A minibinder against phosphoribosyl-dephospho-CoA transferase

The target was phosphoribosyl-dephospho-CoA transferase from Alphaproteobacteria: MTEDEASGLARHDLLRVDPESWARLLAGRRDLDGVPHLAEWARRGWPVITRRRDPGEPADHIPAGLPLPPSAGKRRIGLALPAAAASRFGPVTLESARETAPPAWRPVVDEVLALGREHRLVPHVFGSLLWQALTGLPYLGAGSDLDLLWPVSGRVDPRFLQALARIEAGAPMRLDGEIVLPDGAGINWRELLDAPIGGTVLCKGRESLALRPAASFLAEVTP

The starting design was a minibinder of 63 residues: MERWVKDVWENLDEYSYSELEQLVTILEDEIEEVRKKGDDPEYERELEELLEKVKEELRKRSR

A model of the two together, with the target as the first chain:
Amino acid sequence: MTEDEASGLARHDLLRVDPESWARLLAGRRDLDGVPHLAEWARRGWPVITRRRDPGEPADHIPAGLPLPPSAGKRRIGLALPAAAASRFGPVTLESARETAPPAWRPVVDEVLALGREHRLVPHVFGSLLWQALTGLPYLGAGSDLDLLWPVSGRVDPRFLQALARIEAGAPMRLDGEIVLPDGAGINWRELLDAPIGGTVLCKGRESLALRPAASFLAEVTP
Amino acid sequence: MERWVKDVWENLDEYSYSELEQLVTILEDEIEEVRKKGDDPEYERELEELLEKVKEELRKRSR
Repeated sequence: MTEDEASGLARHDLLRVDPESWARLLAGRRDLDGVPHLAEWARRGWPVITRRRDPGEPADHIPAGLPLPPSAGKRRIGLALPAAAASRFGPVTLESARETAPPAWRPVVDEVLALGREHRLVPHVFGSLLWQALTGLPYLGAGSDLDLLWPVSGRVDPRFLQALARIEAGAPMRLDGEIVLPDGAGINWRELLDAPIGGTVLCKGRESLALRPAASFLAEVTP
Repeated sequence: MERWVKDVWENLDEYSYSELEQLVTILEDEIEEVRKKGDDPEYERELEELLEKVKEELRKRSR
């Protein structure tokens, strides 16, 4: 992609890296020699995920990474990609990942999908379910969360958040995730639900963090 | 504990150095506002504890 296109990337956006560029990147990273799965990662069509830039990283490179499965050590691999080496890899919806989810999760997954349809929201997966759906490697374990991104076009209906909390109360796992604003900023959904009247939430923007009034992200609710 | 404070505390490793510097400023400003109101001493204490934890993490990364 171009550098202008790269400037529009949000947290959790997935990227495809062409196999030749991938091989060059790994050749420059001797610390990654012998790390399981990395040599074939791009050739298998597995994406990487955008992250925030660390100090000293080149401004003209995309900060990205990938987690290894627990069987390969609990490690996140940090990468800095030339924009030309990467292209967008579309998001993975919860619906498309349903068959990868543990069977015990599937009734709750179906409740979450139904809630999303009611509110015209399409949840995307991240975390362990994402990576297991993409790779087939065993990322999911007994303590795994269901990690969801909820892209919204506007303010969030508080009834959606309340319903999500009700689903979690009966679930066999923690239901984690973020509301994703049109500008790509993320807000933890439980944080938004739990904020007191007049309270703030941590808004995780593309380039900065800020405390913002929770009410500014919620659909109007007459007190 | 306020949810945003808890989430930062539990996931501190996921924040970049630049984000930790921003959190110091955010926390200092929020502590000052909470002190002016004077109506939430538990939140004030939580913010102060998180601020110290963030500063310690910055010192560790600055070696």

The site combined strands bearing L202, L209 and L211, a charged helical stretch bearing R190, E191 and D194, and loop residues including R52, P55 and P196. The binder's first helix faced the charged stretch and reached the leucines, while its second ran across the leucines and approached R52. All structures and binding outcomes described here were predicted by computation, not measured. Each step made one substitution in the parent sequence, the best design up to that point.

Step 1. E to R at position 2 changed a loop residue that only grazed target P196. The variant was predicted to bind more avidly than the parent sequence, and the substitution was carried forward. The arginine rested against P196, probably because its longer side chain offered more surface to the proline ring.

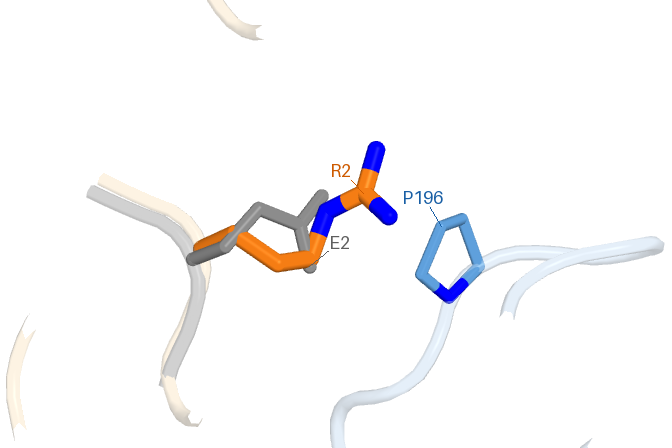
E to R at position 2 beside target P196, with the old side chain gray, the new one orange and the target blue. Each close-up shows one of several predicted models, with close polar atoms joined by dashes; the discussion ignores those that don't recur across predictions.

Step 2. L to D at position 23 replaced a second-helix leucine that lay against target L209. Predicted binding became far worse, and the leucine stayed. The aspartate scarcely reached L209, suggesting that a hydrophobic contact had been traded for a charge that was costly to shield from water.

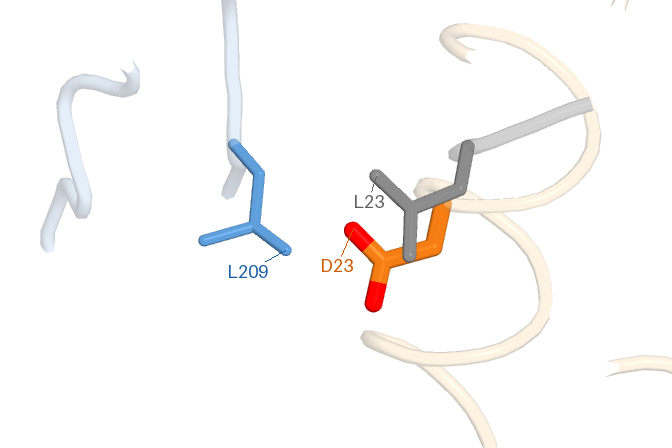
L to D at position 23, with target L209.

Step 3. E to P at position 30 altered a second-helix residue in contact with target L211. Modeling suggested a large loss of affinity, and the substitution was discarded. The proline hardly met L211, although elsewhere binder D7 exchanged its proximity to target E191 for a salt bridge with target K204. Proline lacks the amide hydrogen used in helical hydrogen bonding, so a disturbed helix may have compounded the weaker contact.

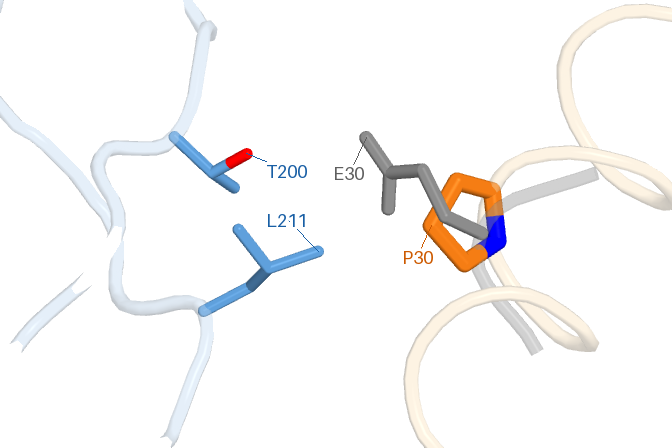
E to P at position 30, with target T200 and L211.

Step 4. Q to H at position 22 replaced a second-helix glutamine that touched target S208 and hydrogen-bonded to the backbone of E207 and L209. Computed affinity went down sharply, and the glutamine was kept. The histidine merely brushed target L209. Its rigid ring presumably could not place polar atoms where the flexible amide had met the backbone.

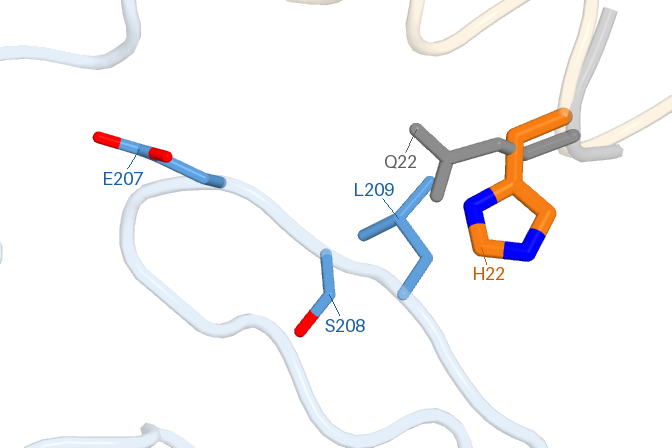
Q to H at position 22, with target E207, S208 and L209.

Step 5. R to M at position 3 removed a first-helix charge. The arginine had lain against target E191 and the similarly positive R190 while forming a salt bridge with D194. The variant was expected to bind about as well as the parent sequence and was not adopted. Methionine touched all of these residues, and binder D7 left target E191 to pair with target K204. Retained packing and reduced repulsion may have offset the lost bridge.

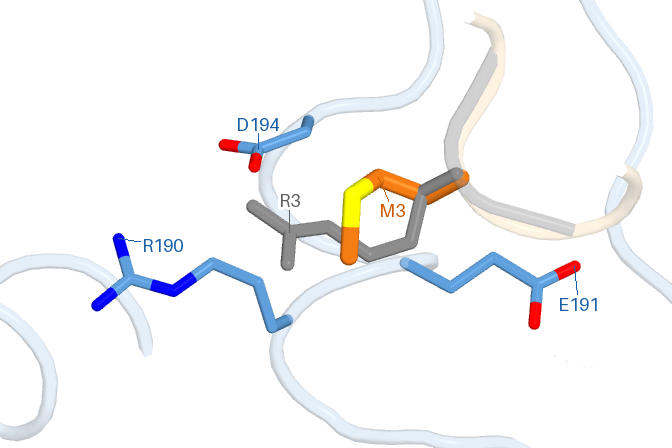
R to M at position 3, with target R190, E191 and D194.

Step 6. E to W at position 14 changed a first-helix residue linked to target R52 by a backbone hydrogen bond. Modeled binding got worse, and the parent sequence stood. The tryptophan lay against target R76 instead, and binder R3 came near the like charge of target R174. The new aromatic contact apparently did not repay the lost bond and added repulsion.

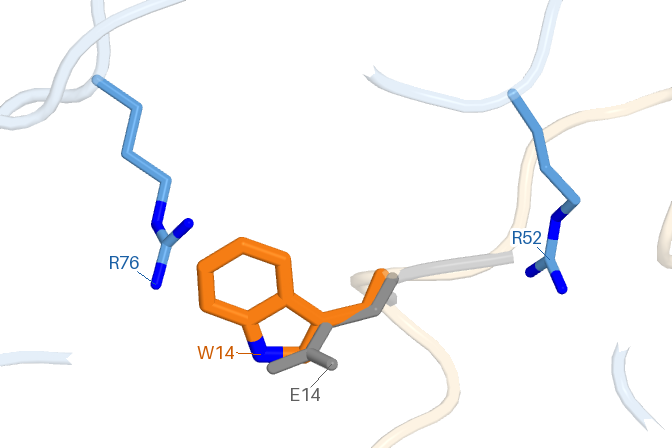
E to W at position 14, with target R52 and R76.

Step 7. Q to S at position 22 shortened the side chain that bonded to the target backbone at E207 and L209. The model indicated that the binder lost affinity, and the glutamine again remained. Serine made no lasting contact and was probably too short to span the gap. Together with the histidine result, this suggested that polarity needed suitable reach and geometry here.

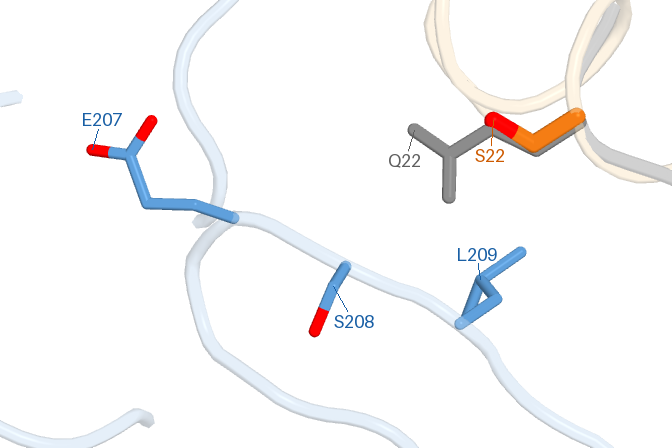
Q to S at position 22, with target E207, S208 and L209.

Step 8. E to R at position 19 reversed the charge of a second-helix residue that formed a salt bridge with target R52 and touched L209. Predicted affinity fell steeply, and the substitution was rejected. The arginine hydrogen-bonded to the target backbone from G205 to S208, and binder S18 met target P55, but the new positive charge sat beside R52. Turning attraction into repulsion seemed to outweigh the added contacts.

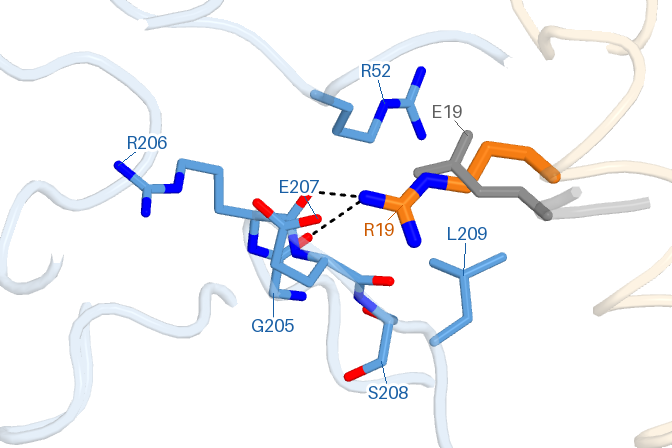
E to R at position 19, with target R52 and G205 through L209.

Step 9. Y to R at position 17 replaced a second-helix tyrosine that, in the parent sequence, only skimmed target P55. The variant was predicted to bind about as avidly as before and was not retained. The arginine found no stable partner, while binder S18 settled against P55. The tyrosine's glancing contact had probably contributed little.

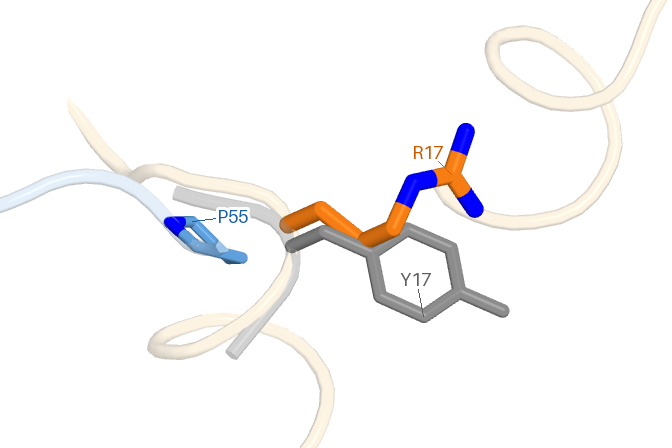
Y to R at position 17, with target P55.

Step 10. N to D at position 11 added a negative charge at a first-helix position with no persistent target contact. Computed binding got better, and the substitution entered the parent sequence. The aspartate likewise had no steady partner, although binder R3 now lay more closely against target D194. The contacts did not clearly explain the gain.

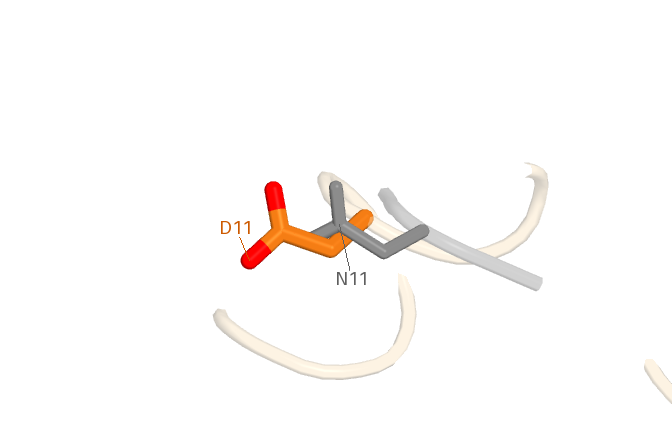
N to D at position 11, with no target residue near enough to be drawn.

Step 11. W to N at position 4 removed a first-helix indole that lay across target E191, L202 and L211. Modeling suggested that the binder lost affinity, so the tryptophan was kept. The asparagine held no steady contact, and the binder shifted on the target. Binder V8 met target N188 and E191, binder W9 hydrogen-bonded to E191, and binder R3 lost its hold on E191 and D194. The large ring had probably anchored the original arrangement.

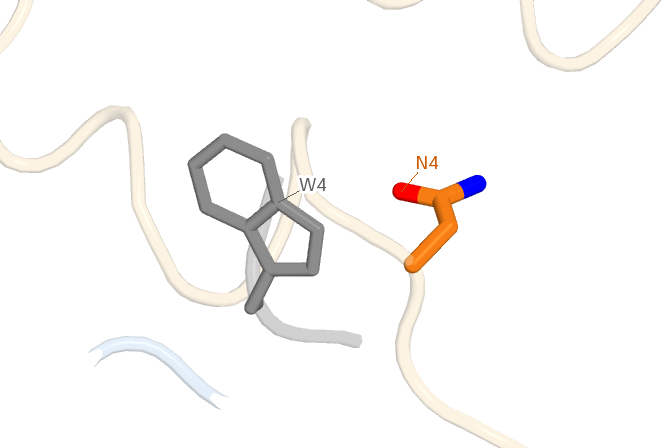
W to N at position 4, with the old binder laid onto the new pose and no target residue near enough to be drawn.

Step 12. D to N at position 7 neutralized a first-helix carboxylate that sat against target E191, itself negative. Predicted affinity went up greatly, and the substitution was carried forward. The asparagine formed a hydrogen bond with E191. The likely reason was that an amide of nearly the same size replaced charge repulsion with a donor suited to the glutamate.

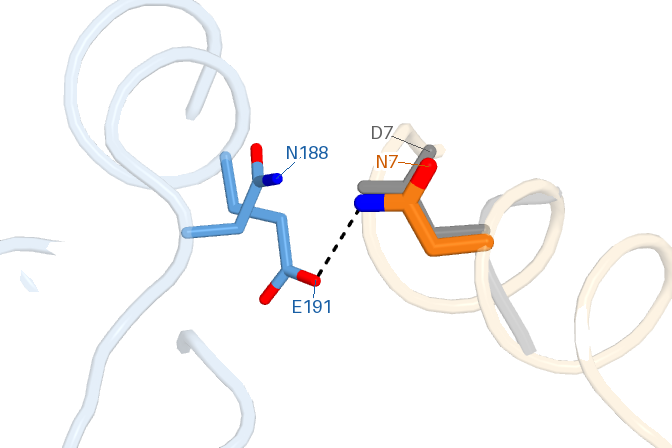
D to N at position 7, with target N188 and E191.

Step 13. E to D at position 19 shortened the acidic side chain that paired with target R52 and touched L209. The variant was expected to bind about as well as the parent sequence, which stayed unchanged. Aspartate preserved these interactions, and binder Y15 gained contact with target L202. Set beside the arginine result, this implied that charge mattered more than length.

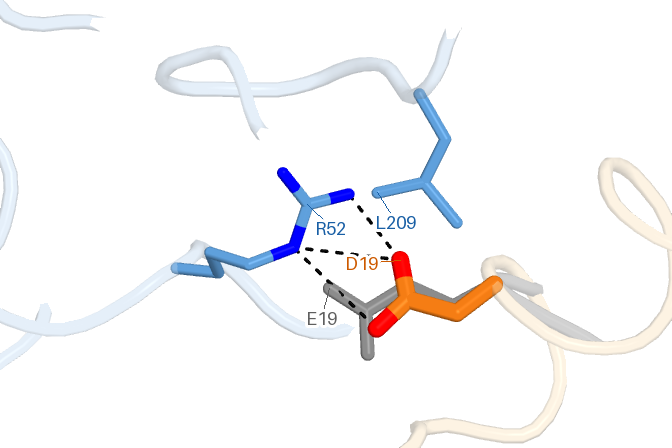
E to D at position 19, with target R52 and L209.

Step 14. N to S at position 7 put a hydroxyl in place of the amide that hydrogen-bonded to target E191. Modeled binding became worse, and the asparagine remained. Serine also bonded to E191, so the contacts alone did not explain the loss. The larger amide may have offered better geometry or a closer fit.

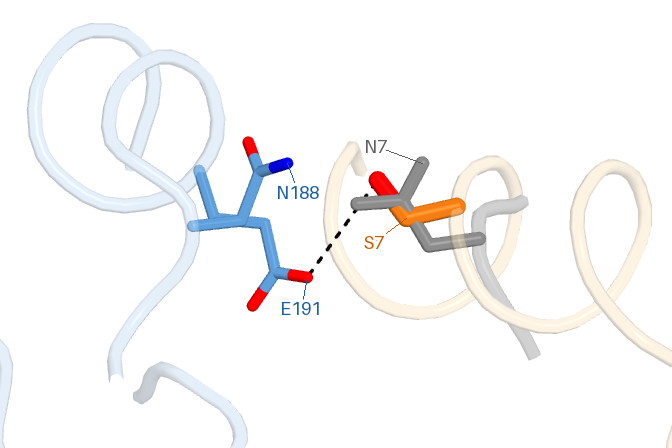
N to S at position 7, with target N188 and E191.

Step 15. R to E at position 3 reversed the charge that bridged to target D194 and lay alongside R190 and E191. According to the model, the binder retained its affinity, and the substitution was not adopted. The glutamate still touched R190 and E191 but now faced a like charge in D194. With opposite target charges so near each other, arginine, methionine and glutamate may all have struck a similar balance.

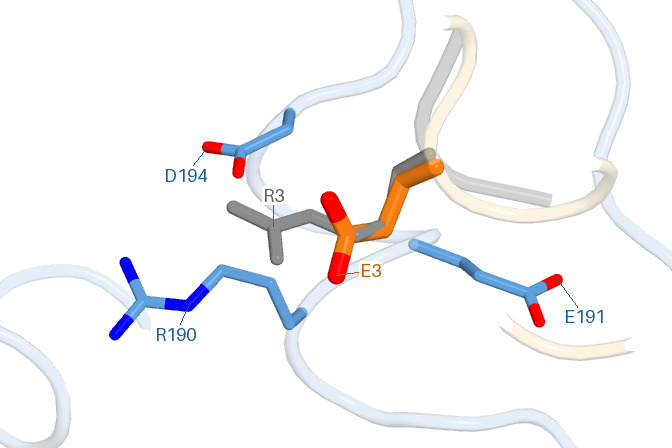
R to E at position 3, with target R190, E191 and D194.

Step 16. I to K at position 26 replaced a second-helix isoleucine nestled against target L209 and L211. Computed affinity dropped a long way, and the isoleucine was kept. The lysine made only glancing contact with target L209, A210 and L211, though binder E30 gained a hydrogen bond to target T200. As at position 23, a charged side chain appeared to be a poor partner for the leucine surface.

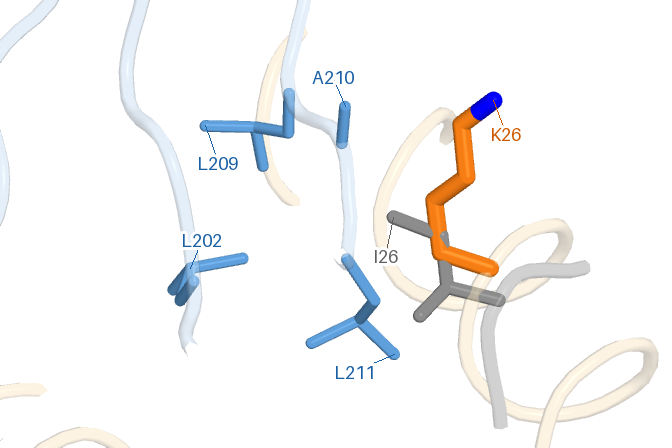
I to K at position 26, with target L202, L209, A210 and L211.

The best design carried E to R at position 2, D to N at position 7 and N to D at position 11. It was predicted to bind far better than the starting design, with a confidently modeled interface.

Its sequence was: MRRWVKNVWEDLDEYSYSELEQLVTILEDEIEEVRKKGDDPEYERELEELLEKVKEELRKRSR

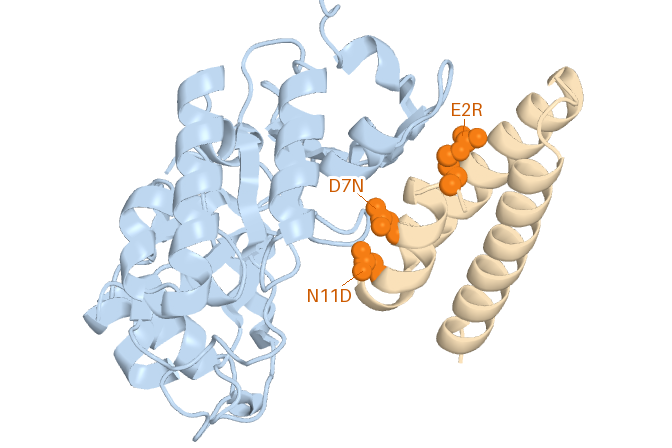
The whole final complex, with the target pale blue, the binder pale orange and the side chains that differ from the start as orange spheres.

The predictions favored a hydrophobic center over target L202, L209 and L211, supplied by a large aromatic residue at binder position 4 and aliphatic residues at 23 and 26. Around it they favored specific polar partners: glutamine at 22 for the target backbone, either acidic residue at 19 for target R52, and asparagine at 7 for target E191. Arginine at 2 helped beside target P196, as did aspartate at 11 for reasons that remained unclear, while positions 3 and 17 tolerated the substitutions tried.

The predictions disfavored charge at binder positions 23 and 26, a positive residue at 19, a negative one at 7, proline at 30 and tryptophan at 14. They also weighed against shrinking W4 to a small polar residue, or exchanging the amides at 7 and 22 for the other polar side chains tried.